# A minibinder against acyl-homoserine-lactone synthase

A proline in a short helix, just ahead of a strand, is the landmark of this site on acyl-homoserine-lactone synthase from Yersinia enterocolitica. All structures and changes in binding here are computed, not measured.

Target sequence: MLKLFNVNFNNMPERKLDEIFSLREITFKDRLDWKVTCIDGKESDQYDDENTNYILGTIDDTIVCSVRFIDMKYPTMITGPFAPYFSDVSLPIDGFIESSRFFVEKALARDMVGNNSSLSTILFLAMVNYARDRGHKGILTVVSRGMFILLKRSGWNITVLNQGESEKNEVIYLLHLGIDNDSQQQLINKILRVHQVEPKTLETWPIIVPGIIK

Starting minibinder, 91 residues: MKRKRFSENSINVPVREEEKEKGKSTVFIQVMLKGRVRLKHFVIDEGDEEAIEKLLDFVSEELKKGDGNAKIEYNSDSPLQKKLVEKLKKL

Co-folded model of the target and the binder:
Amino acid sequence: MLKLFNVNFNNMPERKLDEIFSLREITFKDRLDWKVTCIDGKESDQYDDENTNYILGTIDDTIVCSVRFIDMKYPTMITGPFAPYFSDVSLPIDGFIESSRFFVEKALARDMVGNNSSLSTILFLAMVNYARDRGHKGILTVVSRGMFILLKRSGWNITVLNQGESEKNEVIYLLHLGIDNDSQQQLINKILRVHQVEPKTLETWPIIVPGIIK
Amino acid sequence: MKRKRFSENSINVPVREEEKEKGKSTVFIQVMLKGRVRLKHFVIDEGDEEAIEKLLDFVSEELKKGDGNAKIEYNSDSPLQKKLVEKLKKL
């Protein structure tokens, strides 16, 4: 049974925070070689605080995917470390959230769900359902080229607000991720092409998918 | 307490060494207004007073749109840094 639900930083058990931060270290430092702060095999930063919410995707209480959200009214990575990479852009604040640290545990996704693309698409849908459930207007994010391609292939209605280069001279994209009915339906349709899941379970928050494991 | 309209952040901003050696300074401006944020950067040749005035006009015009704050971020060792900070504090 795959479960996708949100937890605020202050309500997160220490063991679960350690699990998230260890998976982030593997994903962003070890695999992607991002310039991130890691201590004792765990990656976290100043944006992991009481204002932070997470989506957790779990199978048998094991985290298989996650993403971080911060309301745009608080300090975010977009208005902090990423701001110098973008120019001539105006960003909404009211009703908007920033997503960051999107990951899918690659081996578990392949073994338990059948492929990485399916679990990534399910997490995209979770982001839309979470944001809609909370009454947000949309999601802003900064992504690498690889994530941008994955988002484009998902059918999610995304808009490129600006483009820049990271410290490593790699292209980065500042995106608006739509949470409208069409965005939700496109993600649902892509999931249903591969999985026999009751469609109504994909329209709710939290999301509980009993038959998704291969 | 007075509402601050300007704050300075000195951070390590990635700037190509070739741009520094050519007498150019990169200045990153954030204007935070109620409900939105405007991001802009300027690449300014040392001594280009017209470019400095365009930057100040940009900040001034954005701040007139409502209650807000401007934040400047710049590369370290920029010769323009002190001059810009002094001028921005007067807005």

At the start, binder Ile11, Val13 and Phe28 gather around that proline, target Pro84. The binder's third strand pairs with the target's Asp88 to Pro92 strand through backbone hydrogen bonds. Each candidate is made from the running best, initially this design.

## The helical patch and neighbouring strand

The first candidate carries V13Y, F28V and L39M. Binder Val13 and Phe28 rest on target Pro84, and Leu39 on target Ala83 and Val89. The predicted binding outlook is positive, and this becomes the running best. Tyr13 meets target Pro81, Val28 covers target Ala83 and Pro84, and Met39 also reaches target Thr79. Flexible methionine may fit this largely nonpolar patch better, though no single mutation can be credited.

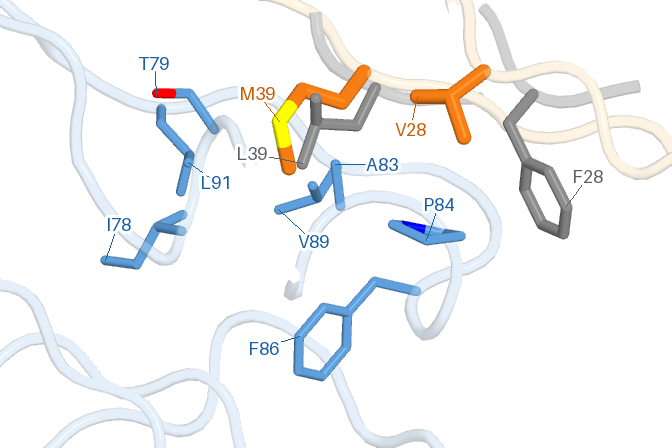
L39M and F28V near target Thr79, Ala83, Pro84 and Val89, with old side chains gray, new ones orange and target residues blue. Each close-up shows one of several predicted models, with close polar atoms joined by dashes; only those that persist from model to model count as bonds in the text.

Next come Y13V, V37I and R38K. Binder Tyr13 touches target Pro81, Val37 lies against target Leu91 and Ile93, and Arg38 forms a salt bridge with target Asp88. Predicted binding resembles that of the running best, which stays. Val13 returns to target Pro84, Ile37 keeps valine's partners, and Lys38 trades the bridge for contact with target Ser90. The strand mutations conserve chemistry, which may explain the tie.

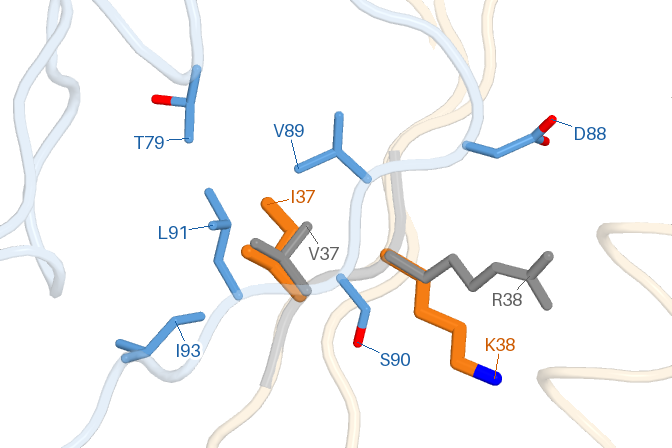
V37I and R38K beside target Asp88, Ser90, Leu91 and Ile93.

E19N and M32T alter binder residues with no lasting target contact, while E73Q replaces a glutamate that grazes target Thr79. With these applied, binding is predicted to be slightly enhanced, and all three carry forward. Gln73 hydrogen bonds to the backbone of target Gly80, and binder Arg16 gains target Glu165 and Asn169. An amide can donate a hydrogen bond where a carboxylate cannot, which may contribute.

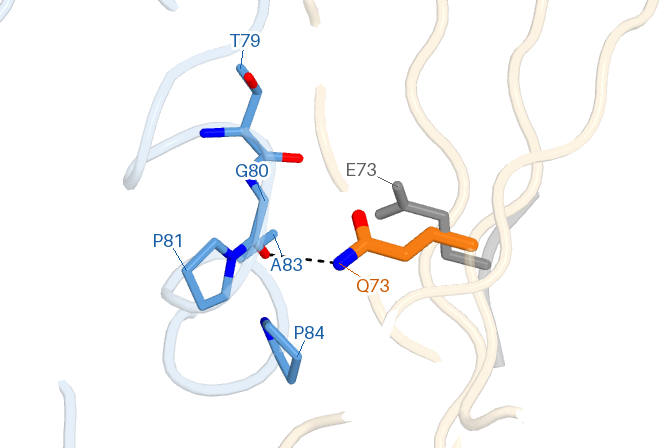
E73Q beside target Thr79, Gly80 and Pro81.

Q30S, M39R and Q73S follow. Binder Gln30 and Gln73 hydrogen bond to the target backbone at Thr79 and Gly80 respectively, and Met39 sits against target Thr79, Ala83 and Val89. Swapped into the running best, these mutations severely impair predicted binding and are dropped. No reliable bound arrangement emerges. Arginine plausibly puts charge into a nonpolar patch, while the serines may be too short to reach the backbone.

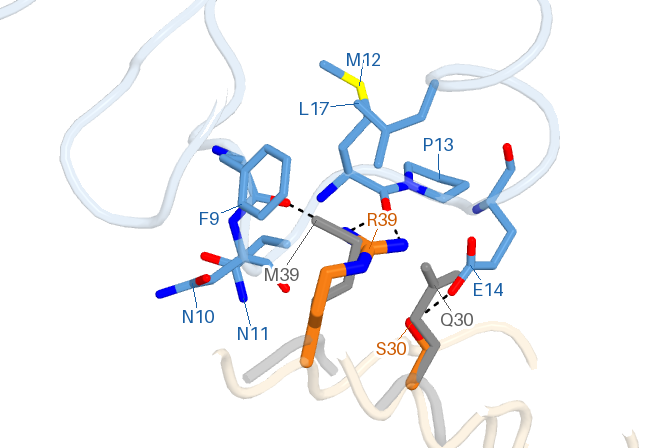
M39R and Q30S, with the old binder laid onto the new pose near target Phe9, Met12 and Glu14.

## The loops and the sheet face

P14L, G35I and Q73L arrive together. Binder Pro14 contacts target Tyr85 and Glu167, Gly35 shares backbone bonds with target Ile93 and Asp94, and Gln73 bonds to target Gly80. The computed binding outlook is strongly negative, so the running best stands. The binder shifts: Leu14 meets target Pro84, Ile35 keeps only the bond to target Ile93, and Leu73 disengages. Losing the rigid proline may reshape its loop, although that effect is not isolated.

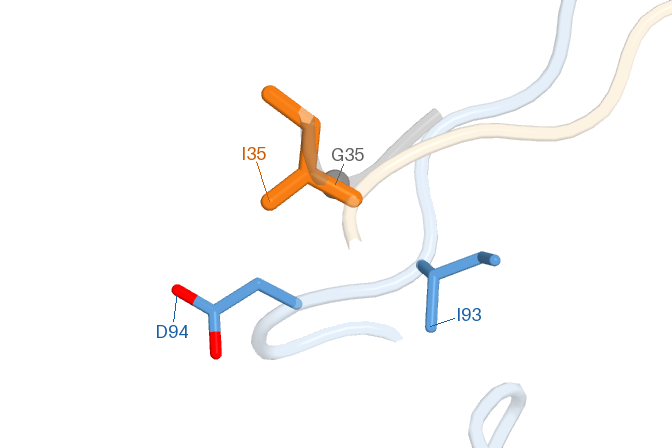
G35I beside target Ile93 and Asp94.

I11G and Y13Q change binder loop residues that lean on target Gly80 and Pro84, respectively. Modelled binding by this candidate is close to that of the running best, and it is not kept. Gly11 loses contact and Gln13 only brushes target Gln46, while binder Asn12 picks up target Tyr47 and Arg16 releases target Glu165 and Asn169. The loop seems able to exchange one set of contacts for another.

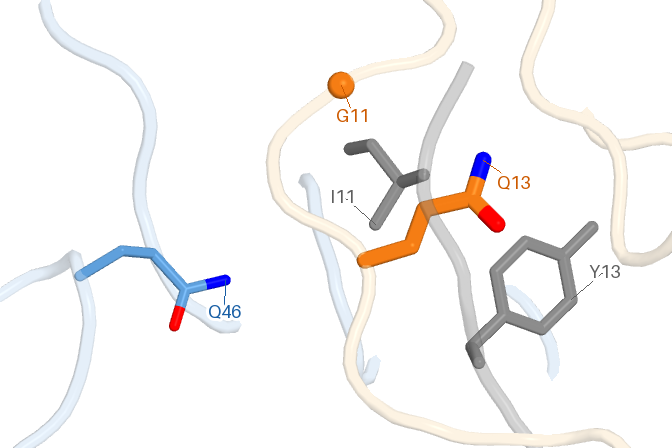
Y13Q and I11G, with the old binder laid onto the new pose near target Gln46.

Another candidate combines Q30G, V37I and G47N. Binder Gln30 bonds to target Thr79, Val37 covers target Leu91 and Ile93, and Gly47 has no regular partner. With these applied, binding is expected to be reduced, and they are discarded. Gly30 makes no lasting contact, and Ile37 retains its backbone bond but packs only against target Ile93. Since Ile37 appears in an earlier neutral candidate, losing the glutamine is the likelier cause.

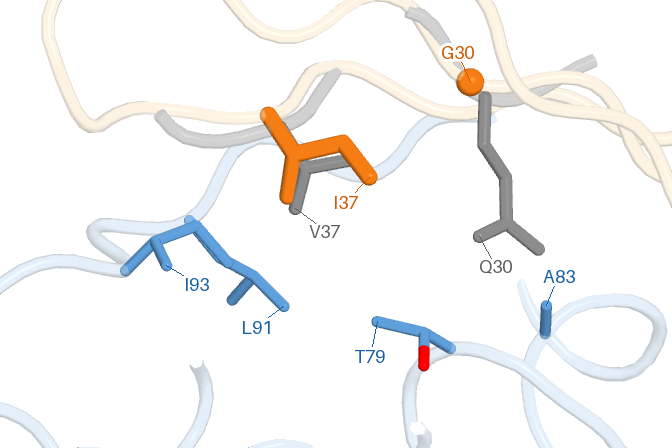
V37I and Q30G near target Thr79, Leu91 and Ile93.

Y13V, Q30H and Q73G affect binder residues touching target Pro84, Thr79 and Gly80, in that order. Placed in the running best, they weaken predicted binding and are not retained. Val13 and His30 preserve their predecessors' contacts, but Gly73 makes none, and binder Glu17 comes near target Glu167. Repulsion between those like charges may matter, as may glycine's tendency to loosen a strand.

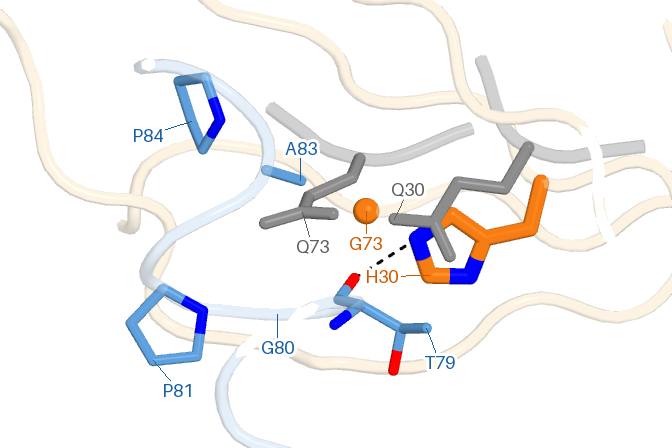
Q30H and Q73G beside target Thr79, Gly80 and Pro84.

## The paired strands

In R16Y, M39F and K40R, the outgoing binder Arg16 engages target Glu165 and Asn169, Met39 touches target Thr79, Ala83 and Val89, and Lys40 lies along target Asp88. The predicted binding outlook is negative, leaving the running best unchanged. Tyr16 moves to target Gly80 and Pro84, Phe39 adds target Ile78 and Leu91, and Arg40 bridges to target Asp88. However, the binder shifts and loses hydrogen bonds to target Thr79 and Asp94. The aromatic rings may gain local contact at the expense of overall fit.

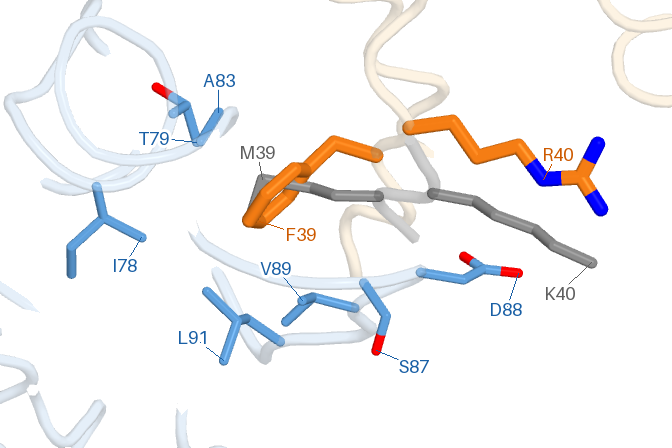
M39F and K40R among target Ile78, Asp88, Val89 and Leu91.

P14V, T26D and M39E replace binder Pro14 at target Tyr85 and Glu167, Thr26 at the fringe of target Pro84, and Met39 at target Thr79, Ala83 and Val89. Predicted binding trails far behind that of the running best, and the candidate is set aside. Its placement is too uncertain to assign contacts. Burying glutamate at binder position 39 is probably costly, though the lost proline and added aspartate could also contribute.

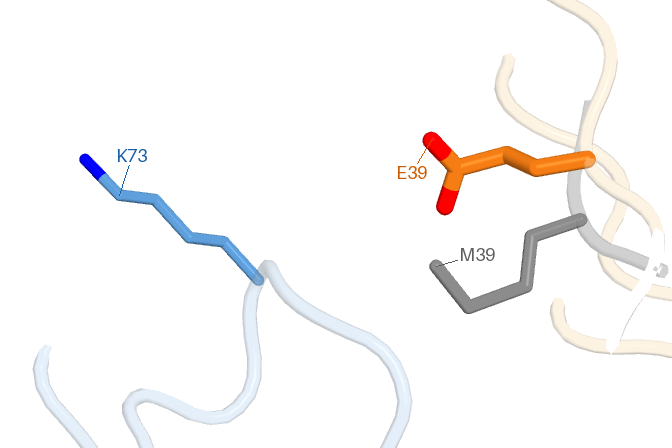
M39E, with the old binder laid onto the new pose near target Lys73.

P14H, G35Y and R36H come next. Binder Pro14 meets target Tyr85 and Glu167, Gly35 bonds to target Ile93 and Asp94, and Arg36 runs along target Ser90 to Pro92. With these applied, computed binding is sharply reduced, and none is kept. In a shifted pose, His14 touches target Pro84, Tyr35 leans on target Asp94, and His36 bonds to target Ser90 and Leu91. Every candidate replacing binder Pro14 fares much worse, suggesting a structural role, though other mutations always accompany it.

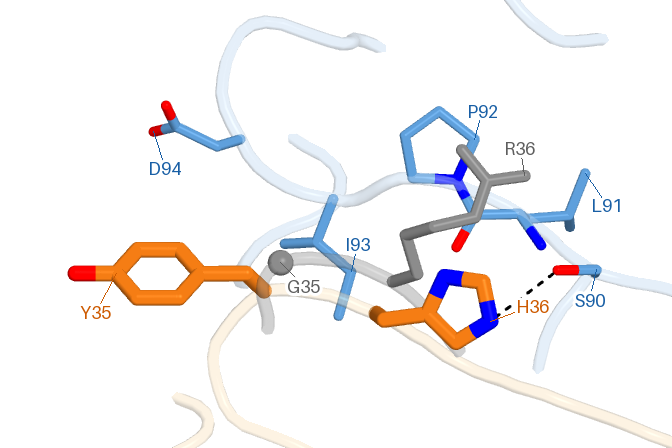
R36H and G35Y along target Ser90 to Asp94.

R36K, V37K and M39E all fall on the binder's third strand, where Arg36 bonds to target Ser90, Val37 covers target Leu91 and Ile93, and Met39 meets target Thr79, Ala83 and Val89. Swapped in, they greatly impair modelled binding and are rejected. The binder finds no dependable position. Charges at its positions 37 and 39 would presumably have to shed water against a surface offering little in return.

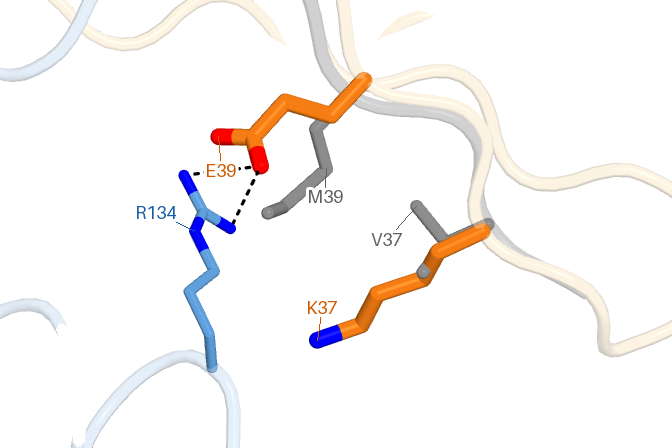
M39E and V37K, with the old binder laid onto the new pose near target Arg134.

## The strand ends and interface rim

G35W and H41L flank the pairing. Binder Gly35 bonds to target Ile93 and Asp94, and His41 to the target backbone at Pro84, Phe86 and Ser87. The predicted binding outlook is positive, making this the running best. Trp35 retains only the backbone bond to target Ile93, while Leu41 keeps its bond to target Ser87 and also packs there. Binder Val37 gains target Thr79, and Met39 gains target Ile78. The strand may seat more snugly, but neither mutation's share is known.

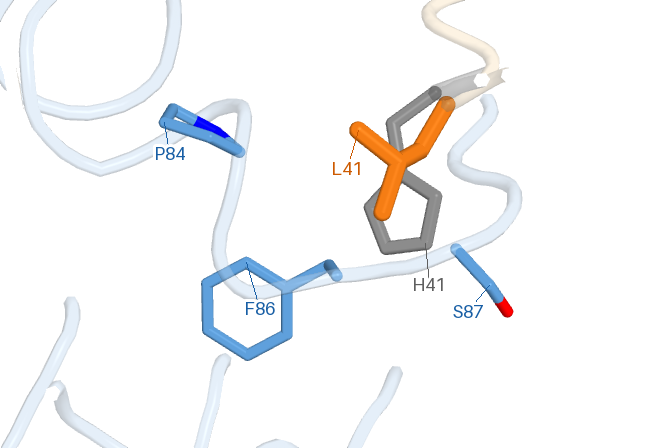
H41L beside target Pro84, Phe86 and Ser87.

V28Y, R36K and Q73F follow. Binder Val28 rests on target Ala83 and Pro84, Arg36 now only skims target Ser90 to Ile93, and Gln73 bonds to the backbone of target Thr79. Predicted binding is much like that of the running best, which remains. Tyr28 adds a hydrogen bond to target Ala83, Lys36 stays peripheral, and Phe73 loses contact. The gain and loss may cancel.

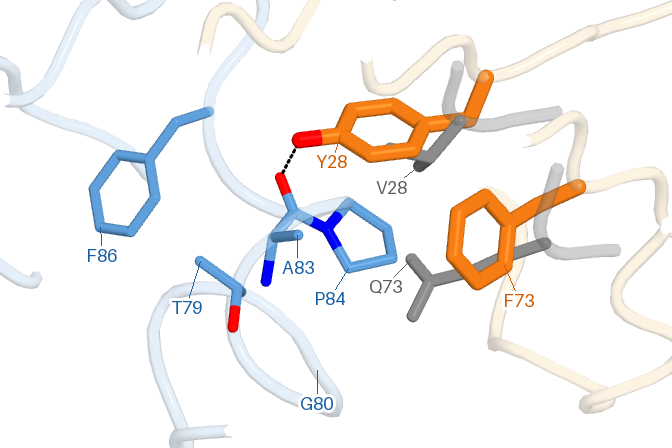
V28Y and Q73F near target Thr79, Ala83 and Pro84.

Y13N, K54E and Q81V change binder Tyr13, which touches target Pro84, and two binder helix residues without stable target contacts. With these applied, binding is predicted to fall steeply, and they are dropped. No trustworthy pose results. The contacts do not explain this, since valine and glutamine at binder position 13 appear in neutral candidates; the helix mutations might disturb the fold.

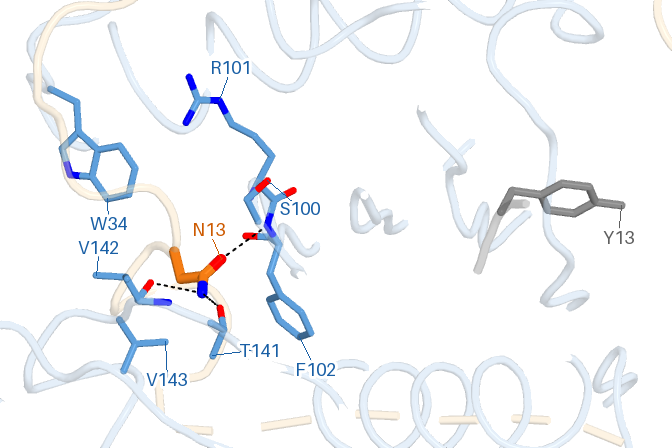
Y13N, with the old binder laid onto the new pose near target Trp34, Arg101 and Phe102.

R36L and R38I replace binder Arg36, loosely beside the target strand, and Arg38, which bridges to target Asp88 and touches target Ser90. Swapped into the running best, they badly impair predicted binding and are not adopted. The bound arrangement is unresolved. Lysine at either position appears in neutral candidates, so positive charge or polarity here may matter more than any particular contact.

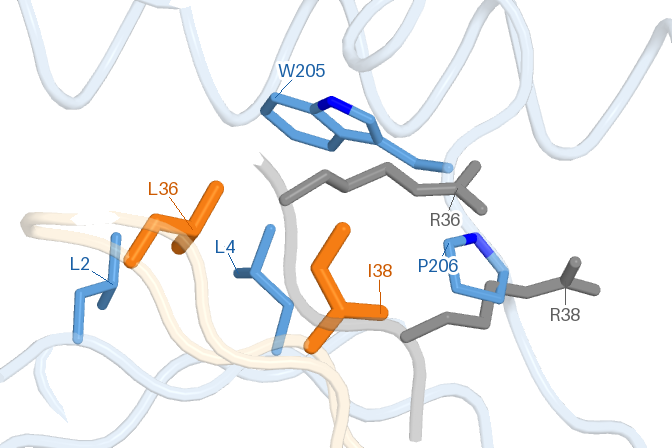
R36L and R38I, with the old binder laid onto the new pose near target Leu2, Leu4 and Trp205.

## The whole interface

The overall best design carries V13Y, E19N, F28V, M32T, G35W, L39M, H41L and E73Q. Its predicted binding is far better than the starting design's, with moderate confidence in the modelled interface.

Final sequence: MKRKRFSENSINYPVREENKEKGKSTVVIQVTLKWRVRMKLFVIDEGDEEAIEKLLDFVSEELKKGDGNAKIQYNSDSPLQKKLVEKLKKL

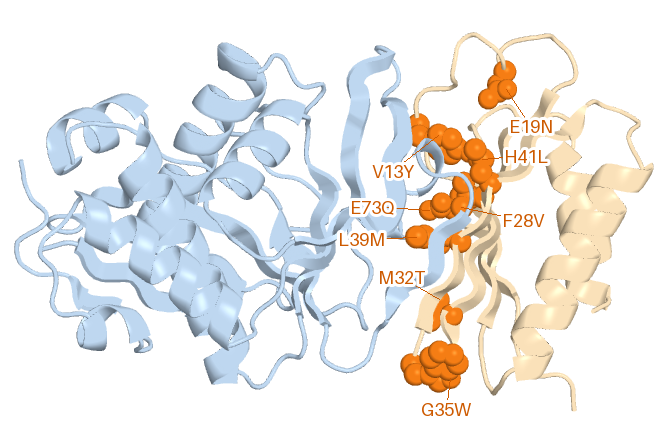
The final complex, with the target pale blue, the binder pale orange and side chains that differ from the start as orange spheres.

The predictions favor backbone pairing from binder positions 35, 37, 39 and 41 to target Ile93, Leu91, Val89 and Ser87. The central side chains are best nonpolar and moderate in size: valine at 37 against target Leu91 and Ile93, and methionine at 39 against target Ile78, Thr79 and Val89. Binder Trp35 and Leu41 are favored as a pair, as are positive residues at 36 and 38, the latter near target Asp88.

Around the target's helical patch, the predictions favor keeping binder Pro14, a hydrogen bond donor such as glutamine at 30, and a side chain at 28 that covers target Ala83 and Pro84. Binder Gln73 suits the site but seems replaceable, and positions 11 and 13 allow some variety. Although the evidence comes from combined mutations, it argues against charge at binder positions 37 or 39, glycine at 30 or 73, replacing Pro14, and making both 36 and 38 hydrophobic.